User: The target is DNA-binding protein BRD56_01630.

Target sequence: MDEDADLDELRERKRRQLEKKAQQEEAEQARQEQADMQKKAILRKVLDSDARERLERIRMARPDKADRIEKQLIQLAASGRIQQKITDEQLKEILAKSQSGSRDINIERR

Starting minibinder sequence: SISDAIDAAFAILLQILQILQNLIQETNKKINKLEDKKKKSKKDKEEIKRLEKILKILKAINKIVQKIIMKLLDAP

The two are predicted to dock like this:
């Protein structure tokens, strides 16, 4: 009797909560997709095409390593230290230094 | 140069995506406010339908803008 009315009210409140949570999850996914596109645009600006291909191969095999290198490249781009695109050879050097001592990476000293 | 024009196009297209996401969020907020009413008039129900149509259009435009960005990112 009153228990059935209370259960229906609880179900309706739960349904609205789930709908709002789905809207929030959709918005967060859209923000993540936009952030990923922005990262790709930055990487096209700072890496030559051969370096981008190497990074893509790294991402397929070792996605955690690719994420760390991308963060470093994006930080370097934000600092304004990059004068010219990073070549594939320079990326190989960054990768080699990252394995032996990542905290010592200063690839663009002026 | 061509490189600067491509960078400007990315900046503009990403701004358009941000505007679209803000509009989608505002439209959802309006729908939620109407749906949370305990008693909905006929005008309320019609307004929800109108807002849902707008939401579909905004999401369709958002997909088109994303396709354009992805084509630019895939260009050599």
């Amino acid at each position: 009797m009153d228990e059935d009315a209370d259960l229906d009210e609880l179900r309706e409140r739960k349904r609205r909560q789930l709908e709002k949570k789905a809207q929030q999850e959709e918005a967060e996914q859209a923000r993540q997709e936009q952030a990923d596109m922005q990262k790709k645009a930055i990487l096209r600006k700072v890496l030559d095409s051969d370096a981008r291909e190497r990074l893509e191969r790294i991402r397929m095999a070792r996605p955690d390593k690719a994420d760390r290198i991308e963060k470093q490249l994006i930080q370097l781009a934000a600092s304004g230290r990059i004068q010219q695109k990073i070549t594939d050879e320079q990326l190989k050097e960054i990768l080699a230094k990252s394995q032996s001592g990542s905290r010592d990476i200063n690839i663009e000293r002026r | 140069s061509i490189s600067d024009a491509i960078d400007a196009a990315f900046a503009i297209l990403l701004q358009i995506l941000q505007i679209l996401q803000n509009l989608i969020q505002e439209t959802n907020k309006k729908i939620n406010k109407l749906e949370d009413k305990k008693k909905k008039s006929k005008k309320d129900k019609e307004e929800i339908k109108r807002l849902e149509k707008i939401l579909k259009i905004l999401k369709a435009i958002n997909k088109i803008v994303q396709k354009i960005i992805m084509k630019l990112l895939d260009a050599p």

All structures and binding effects discussed here are computed, not measured.

Could K40E cost the starting binder some of its grip on the target?

Expert: Yes, the predicted grip loosens. Binder Lys40 sits in a loop with no steady target contact, and with glutamate there the binder has no reliable placement on the target. The contacts do not explain why this charge reversal hurts. The starting design remains our template.

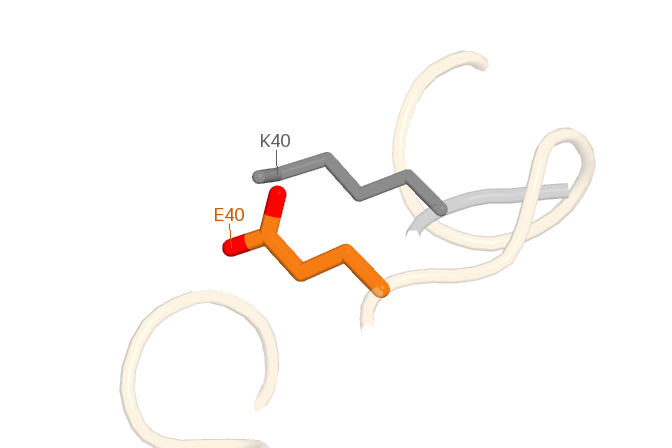
K40E is shown with the old side chain in gray and the new in orange, and no target residue, which would be blue, is near enough to appear. Each close-up shows one of several predicted models, with close polar atoms joined by dashes; only those that persist from model to model count as bonds in the text.

User: Does K59H cost us anything in binding to the target?

Expert: Yes, a great deal of predicted binding is lost. Lys59, in the binder's second helix, forms a salt bridge with target Glu26, while the histidine variant cannot be placed with confidence. Histidine is shorter and mostly uncharged at neutral pH, so it probably cannot sustain that pairing. Lys59 stays.

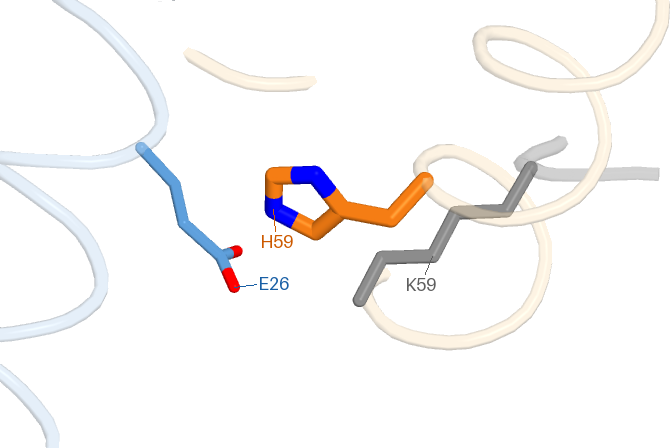
K59H is shown beside target Glu26.

User: Classify the effect of Q66K on binding as increased, decreased, or unchanged.

Expert: Increased, by a large predicted margin. Gln66, in the binder's second helix, hydrogen bonds to target Glu33 and rests against target Met37. Lysine keeps the Met37 contact and forms a salt bridge with Glu33. Its positive tip and longer hydrocarbon stem may both suit a site where an acid lies beside a nonpolar side chain. This variant becomes the template.

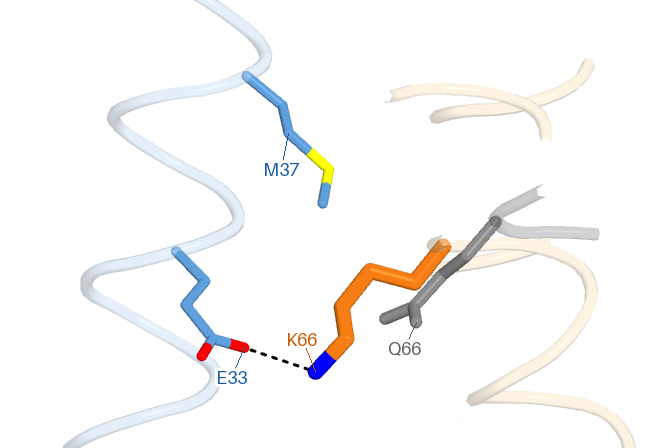
Q66K is shown with target Glu33 and Met37.

User: Does the N28T/K66M variant lose affinity for the target?

Expert: Yes, predicted affinity falls sharply. In the template, first-helix Asn28 lies against target Gln23, and Lys66 engages target Glu33 and Met37. The variant yields no dependable bound structure. Threonine branches near the backbone, which helices tend to disfavor, and methionine removes a charge, but this pair cannot tell us which matters. Neither change is kept.

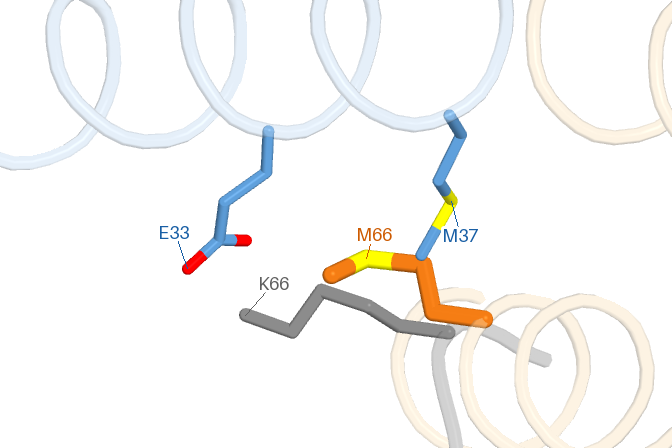
The K66M change is shown with target Glu33 and Met37.

User: Does N28K make this a better binder?

Expert: No, it is predicted to be a worse one. Binder Lys28 keeps the contact that asparagine makes with target Gln23 and adds a salt bridge to target Glu26, so the contacts alone do not explain the loss. One possibility is that it competes with binder Lys59 for the same acid. The template keeps Asn28.

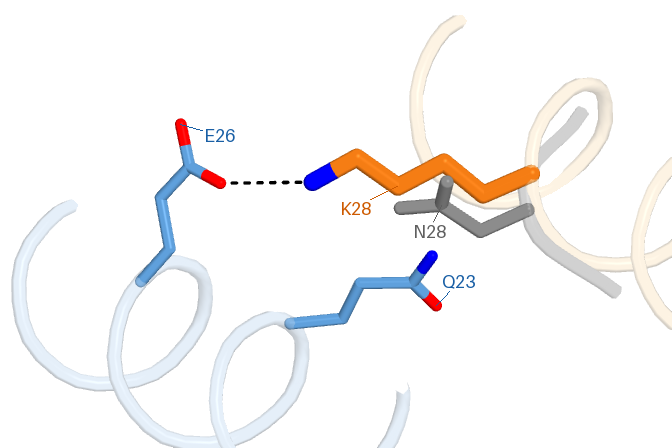
N28K is shown with target Gln23 and Glu26.

User: Could K66N weaken the interaction with the target?

Expert: Yes, it is expected to weaken it greatly. Binder Lys66 pairs with target Glu33 and lies along target Met37, whereas the asparagine variant has no trustworthy placement. A short, polar side chain probably offers too little reach for the acid and too little nonpolar surface for the methionine. Lys66 stays.

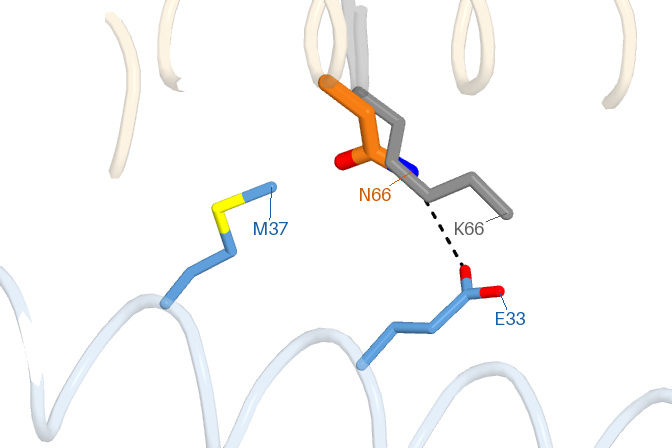
K66N is shown with target Glu33 and Met37.

User: Could S3W/E35Q cost the binder some of its grip?

Expert: No, the modelled grip stays about as before. Both positions are in the binder's first helix. Ser3 only grazes target Lys85, and tryptophan finds no lasting contact. Binder Glu35 forms a salt bridge with target Arg15 and leans on target Arg16, but sits near the like charge of target Glu19. Glutamine merely brushes Arg16 and Glu19, so losing an attraction may offset relieving a repulsion. The template is unchanged.

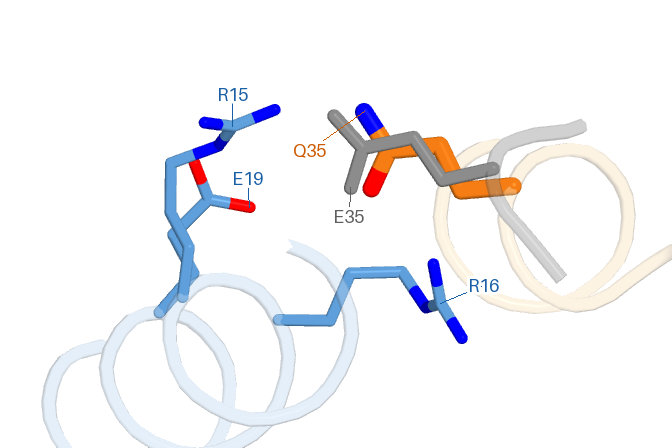
The E35Q change is shown with target Arg15, Arg16 and Glu19.

User: Does T27V cost us anything in binding?

Expert: No real cost; predicted binding holds. Position 27 is in the binder's first helix, and neither threonine nor the similarly shaped valine makes steady contact with the target, which probably explains the indifference. The template keeps Thr27.

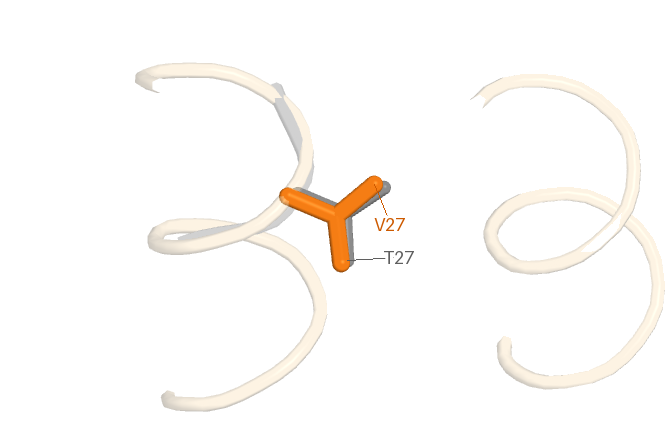
T27V is shown with no target residue close enough to draw.

User: Is binding increased, decreased, or unchanged by K59L?

Expert: Decreased, and the predicted drop is large. Leucine cannot replace the salt bridge from binder Lys59 to target Glu26, and no convincing complex emerges. Leucine suits helices well yet fares badly here, as histidine does, which suggests that this position needs a long, positive side chain. Lys59 stays.

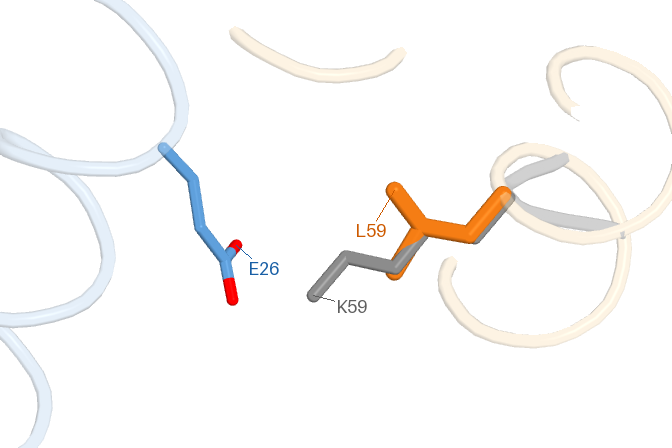
K59L is laid onto the template's pose beside target Glu26.

User: Does the Q21F/E35K variant lose affinity for the target?

Expert: No, it gains predicted affinity. In the binder's first helix, Gln21 touches target Ala30, while phenylalanine spreads across target Ala27, Ala30 and Arg31. Small alanines plausibly leave room for a broad ring.

Binder Lys35 gives up glutamate's salt bridge with target Arg15 and turns the repulsion with target Glu19 into a salt bridge. It still rests on target Arg16, now a like charge. Either change or both could supply the gain, and both enter the template.

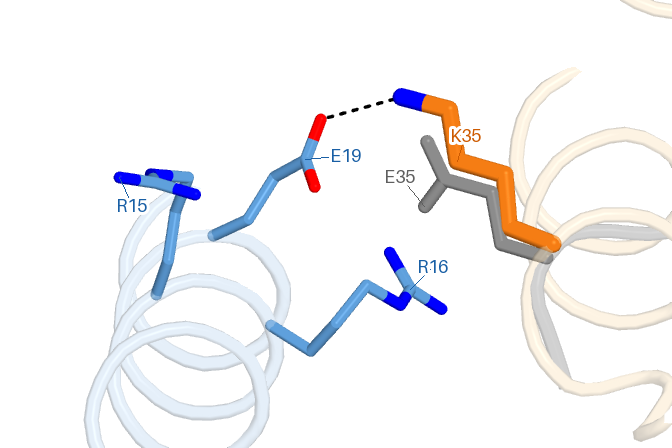
The E35K change is shown with target Arg15, Arg16 and Glu19.

User: Does F10I make this a better binder?

Expert: Yes, it is predicted to. Phe10, in the binder's first helix, presses against target Ala41 and Arg44, which the smaller isoleucine only skims. Elsewhere, binder Asp7 gains a salt bridge with target Arg44, binder Ala75 gains a backbone hydrogen bond to target Arg52, and binder Leu73 loses its backbone hydrogen bond to Arg44. Removing the ring may let this end of the interface settle into better polar pairings. Ile10 joins the template.

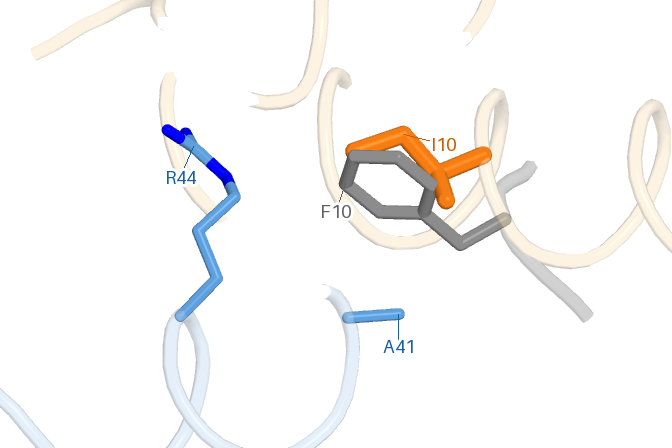
F10I is shown with target Ala41 and Arg44.

User: Could K66I weaken the interaction with the target?

Expert: Unlikely; it is expected to stay similar. Binder Ile66 loses the salt bridge to target Glu33 but still lies against target Met37. The charge therefore seems dispensable in this template, perhaps because nonpolar packing compensates. With no clear gain, Lys66 stays.

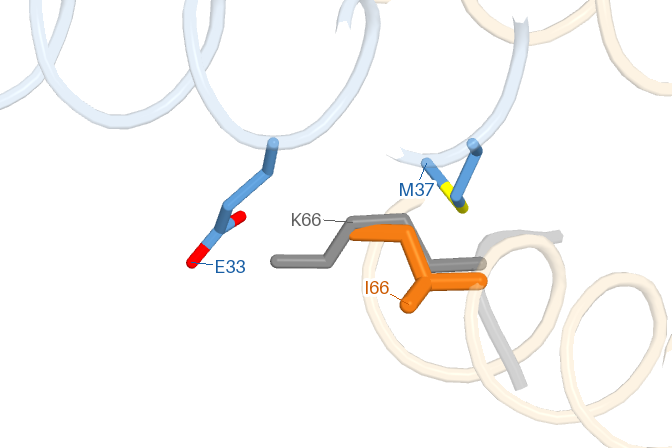
K66I is shown with target Glu33 and Met37.

User: Could K66M alone cost the binder some of its grip?

Expert: No, the computed grip stays much as before. Binder Met66 trades the salt bridge for packing against target Glu33 and keeps the contact with target Met37, while binder Gln18 gains a hydrogen bond to target Gln34. This casts suspicion on threonine in N28T/K66M, but the template has since changed and may now tolerate methionine better. The change is not carried forward.

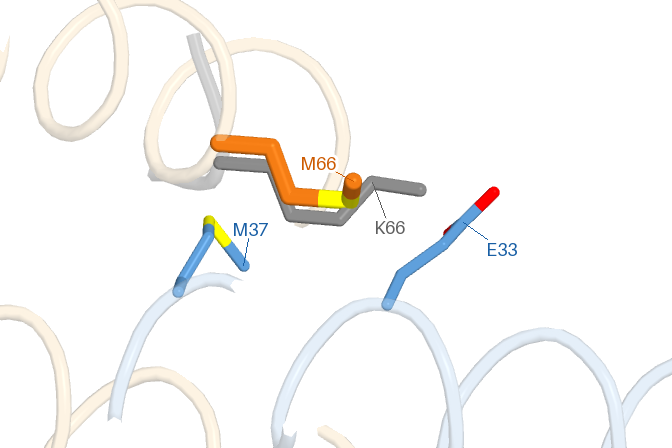
K66M is shown with target Glu33 and Met37.

User: Does N28Q cost us anything in binding?

Expert: No, binding is predicted to hold about level. Glutamine, a slightly longer neutral amide, preserves the contact of binder Asn28 with target Gln23. Binder Lys35 loses its salt bridge to target Glu19, hinting that this pairing is not essential. The template keeps Asn28.

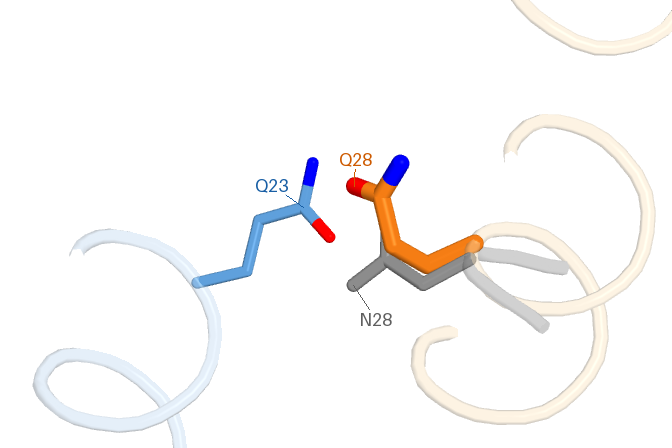
N28Q is shown beside target Gln23.

User: Classify the effect of D36P on binding as increased, decreased, or unchanged.

Expert: Essentially unchanged in the prediction. Binder Asp36 forms salt bridges with target Arg16 and Lys20, whereas proline simply rests on Arg16. Binder Asn32 also loses its hydrogen bond to that arginine, and binder Lys35 loses both its packing and its repulsion there. Proline usually disrupts helices, but may be tolerated this near the end of the first helix, and the relieved repulsion may offset the lost bonds. Asp36 stays.

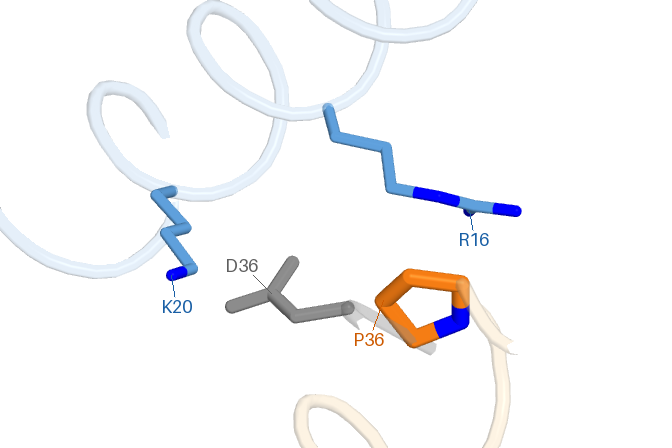
D36P is shown with target Arg16 and Lys20.

User: Does the I69T variant lose affinity for the target?

Expert: No, predicted affinity is about preserved. Ile69, in the binder's second helix, contacts target Met37, and the smaller, more polar threonine does too. Binder Asp74 gains a salt bridge with target Lys40, while binder Leu17 loses its packing against target Gln34, and these shifts may balance. The template keeps Ile69.

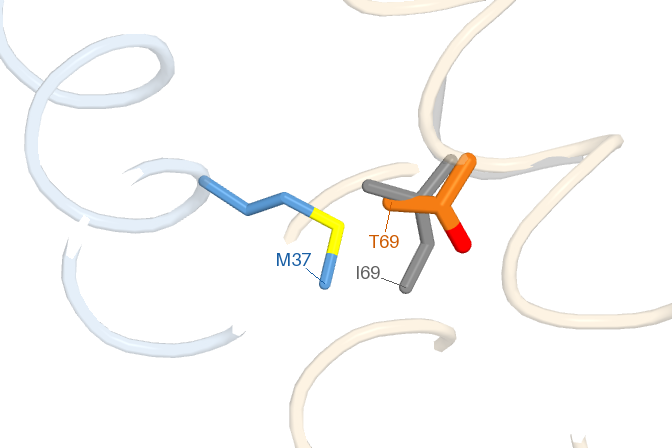
I69T is shown beside target Met37.

User: Which design comes out best overall?

Expert: The one carrying F10I/Q21F/E35K/Q66K. It is predicted to bind far better than the start, and its interface is modelled with confidence.

Its sequence: SISDAIDAAIAILLQILQILFNLIQETNKKINKLKDKKKKSKKDKEEIKRLEKILKILKAINKIVKKIIMKLLDAP

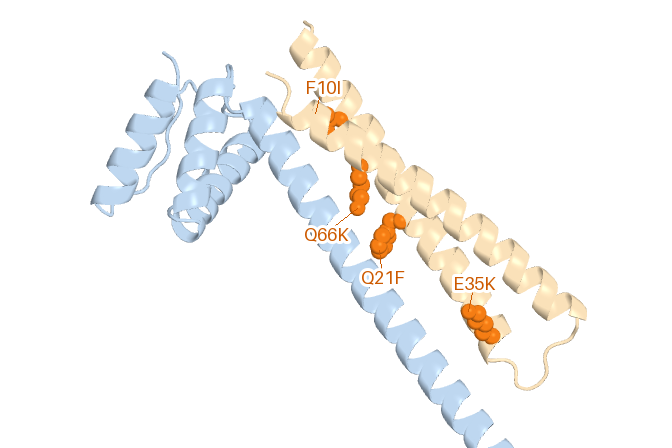
The final complex is shown with the target in pale blue, the binder in pale orange and the side chains of F10I/Q21F/E35K/Q66K as orange spheres.

User: What does this target want from a binder?

Expert: The predictions favor nonpolar packing along the target's helical face, supported by well-placed charges. Binder Leu14, Leu17, Ile69, Met70 and Leu73 gather around target Met37, though only position 69 is varied here, and it accepts threonine. The clearest charge preference is for lysine at binder position 59, opposite target Glu26. Binder position 66 appears to need a substantial hydrocarbon portion against Met37. Lysine supplies that and also pairs with target Glu33, while isoleucine and methionine do about as well in the final template.

On the binder's first helix, the predictions favor isoleucine over phenylalanine at position 10 and a neutral amide at 28. They also favor Phe21 over the target's alanines together with Lys35 near target Glu19, although the evidence supports these only as a pair. Binder positions 27 and 36 tolerate the changes tried.

The binder changes they disfavor are histidine or leucine at 59, asparagine or glutamine at 66, glutamate at 40, and lysine or possibly threonine at 28. An added salt bridge is no guarantee of better predicted binding, so each is best judged alongside its neighbors.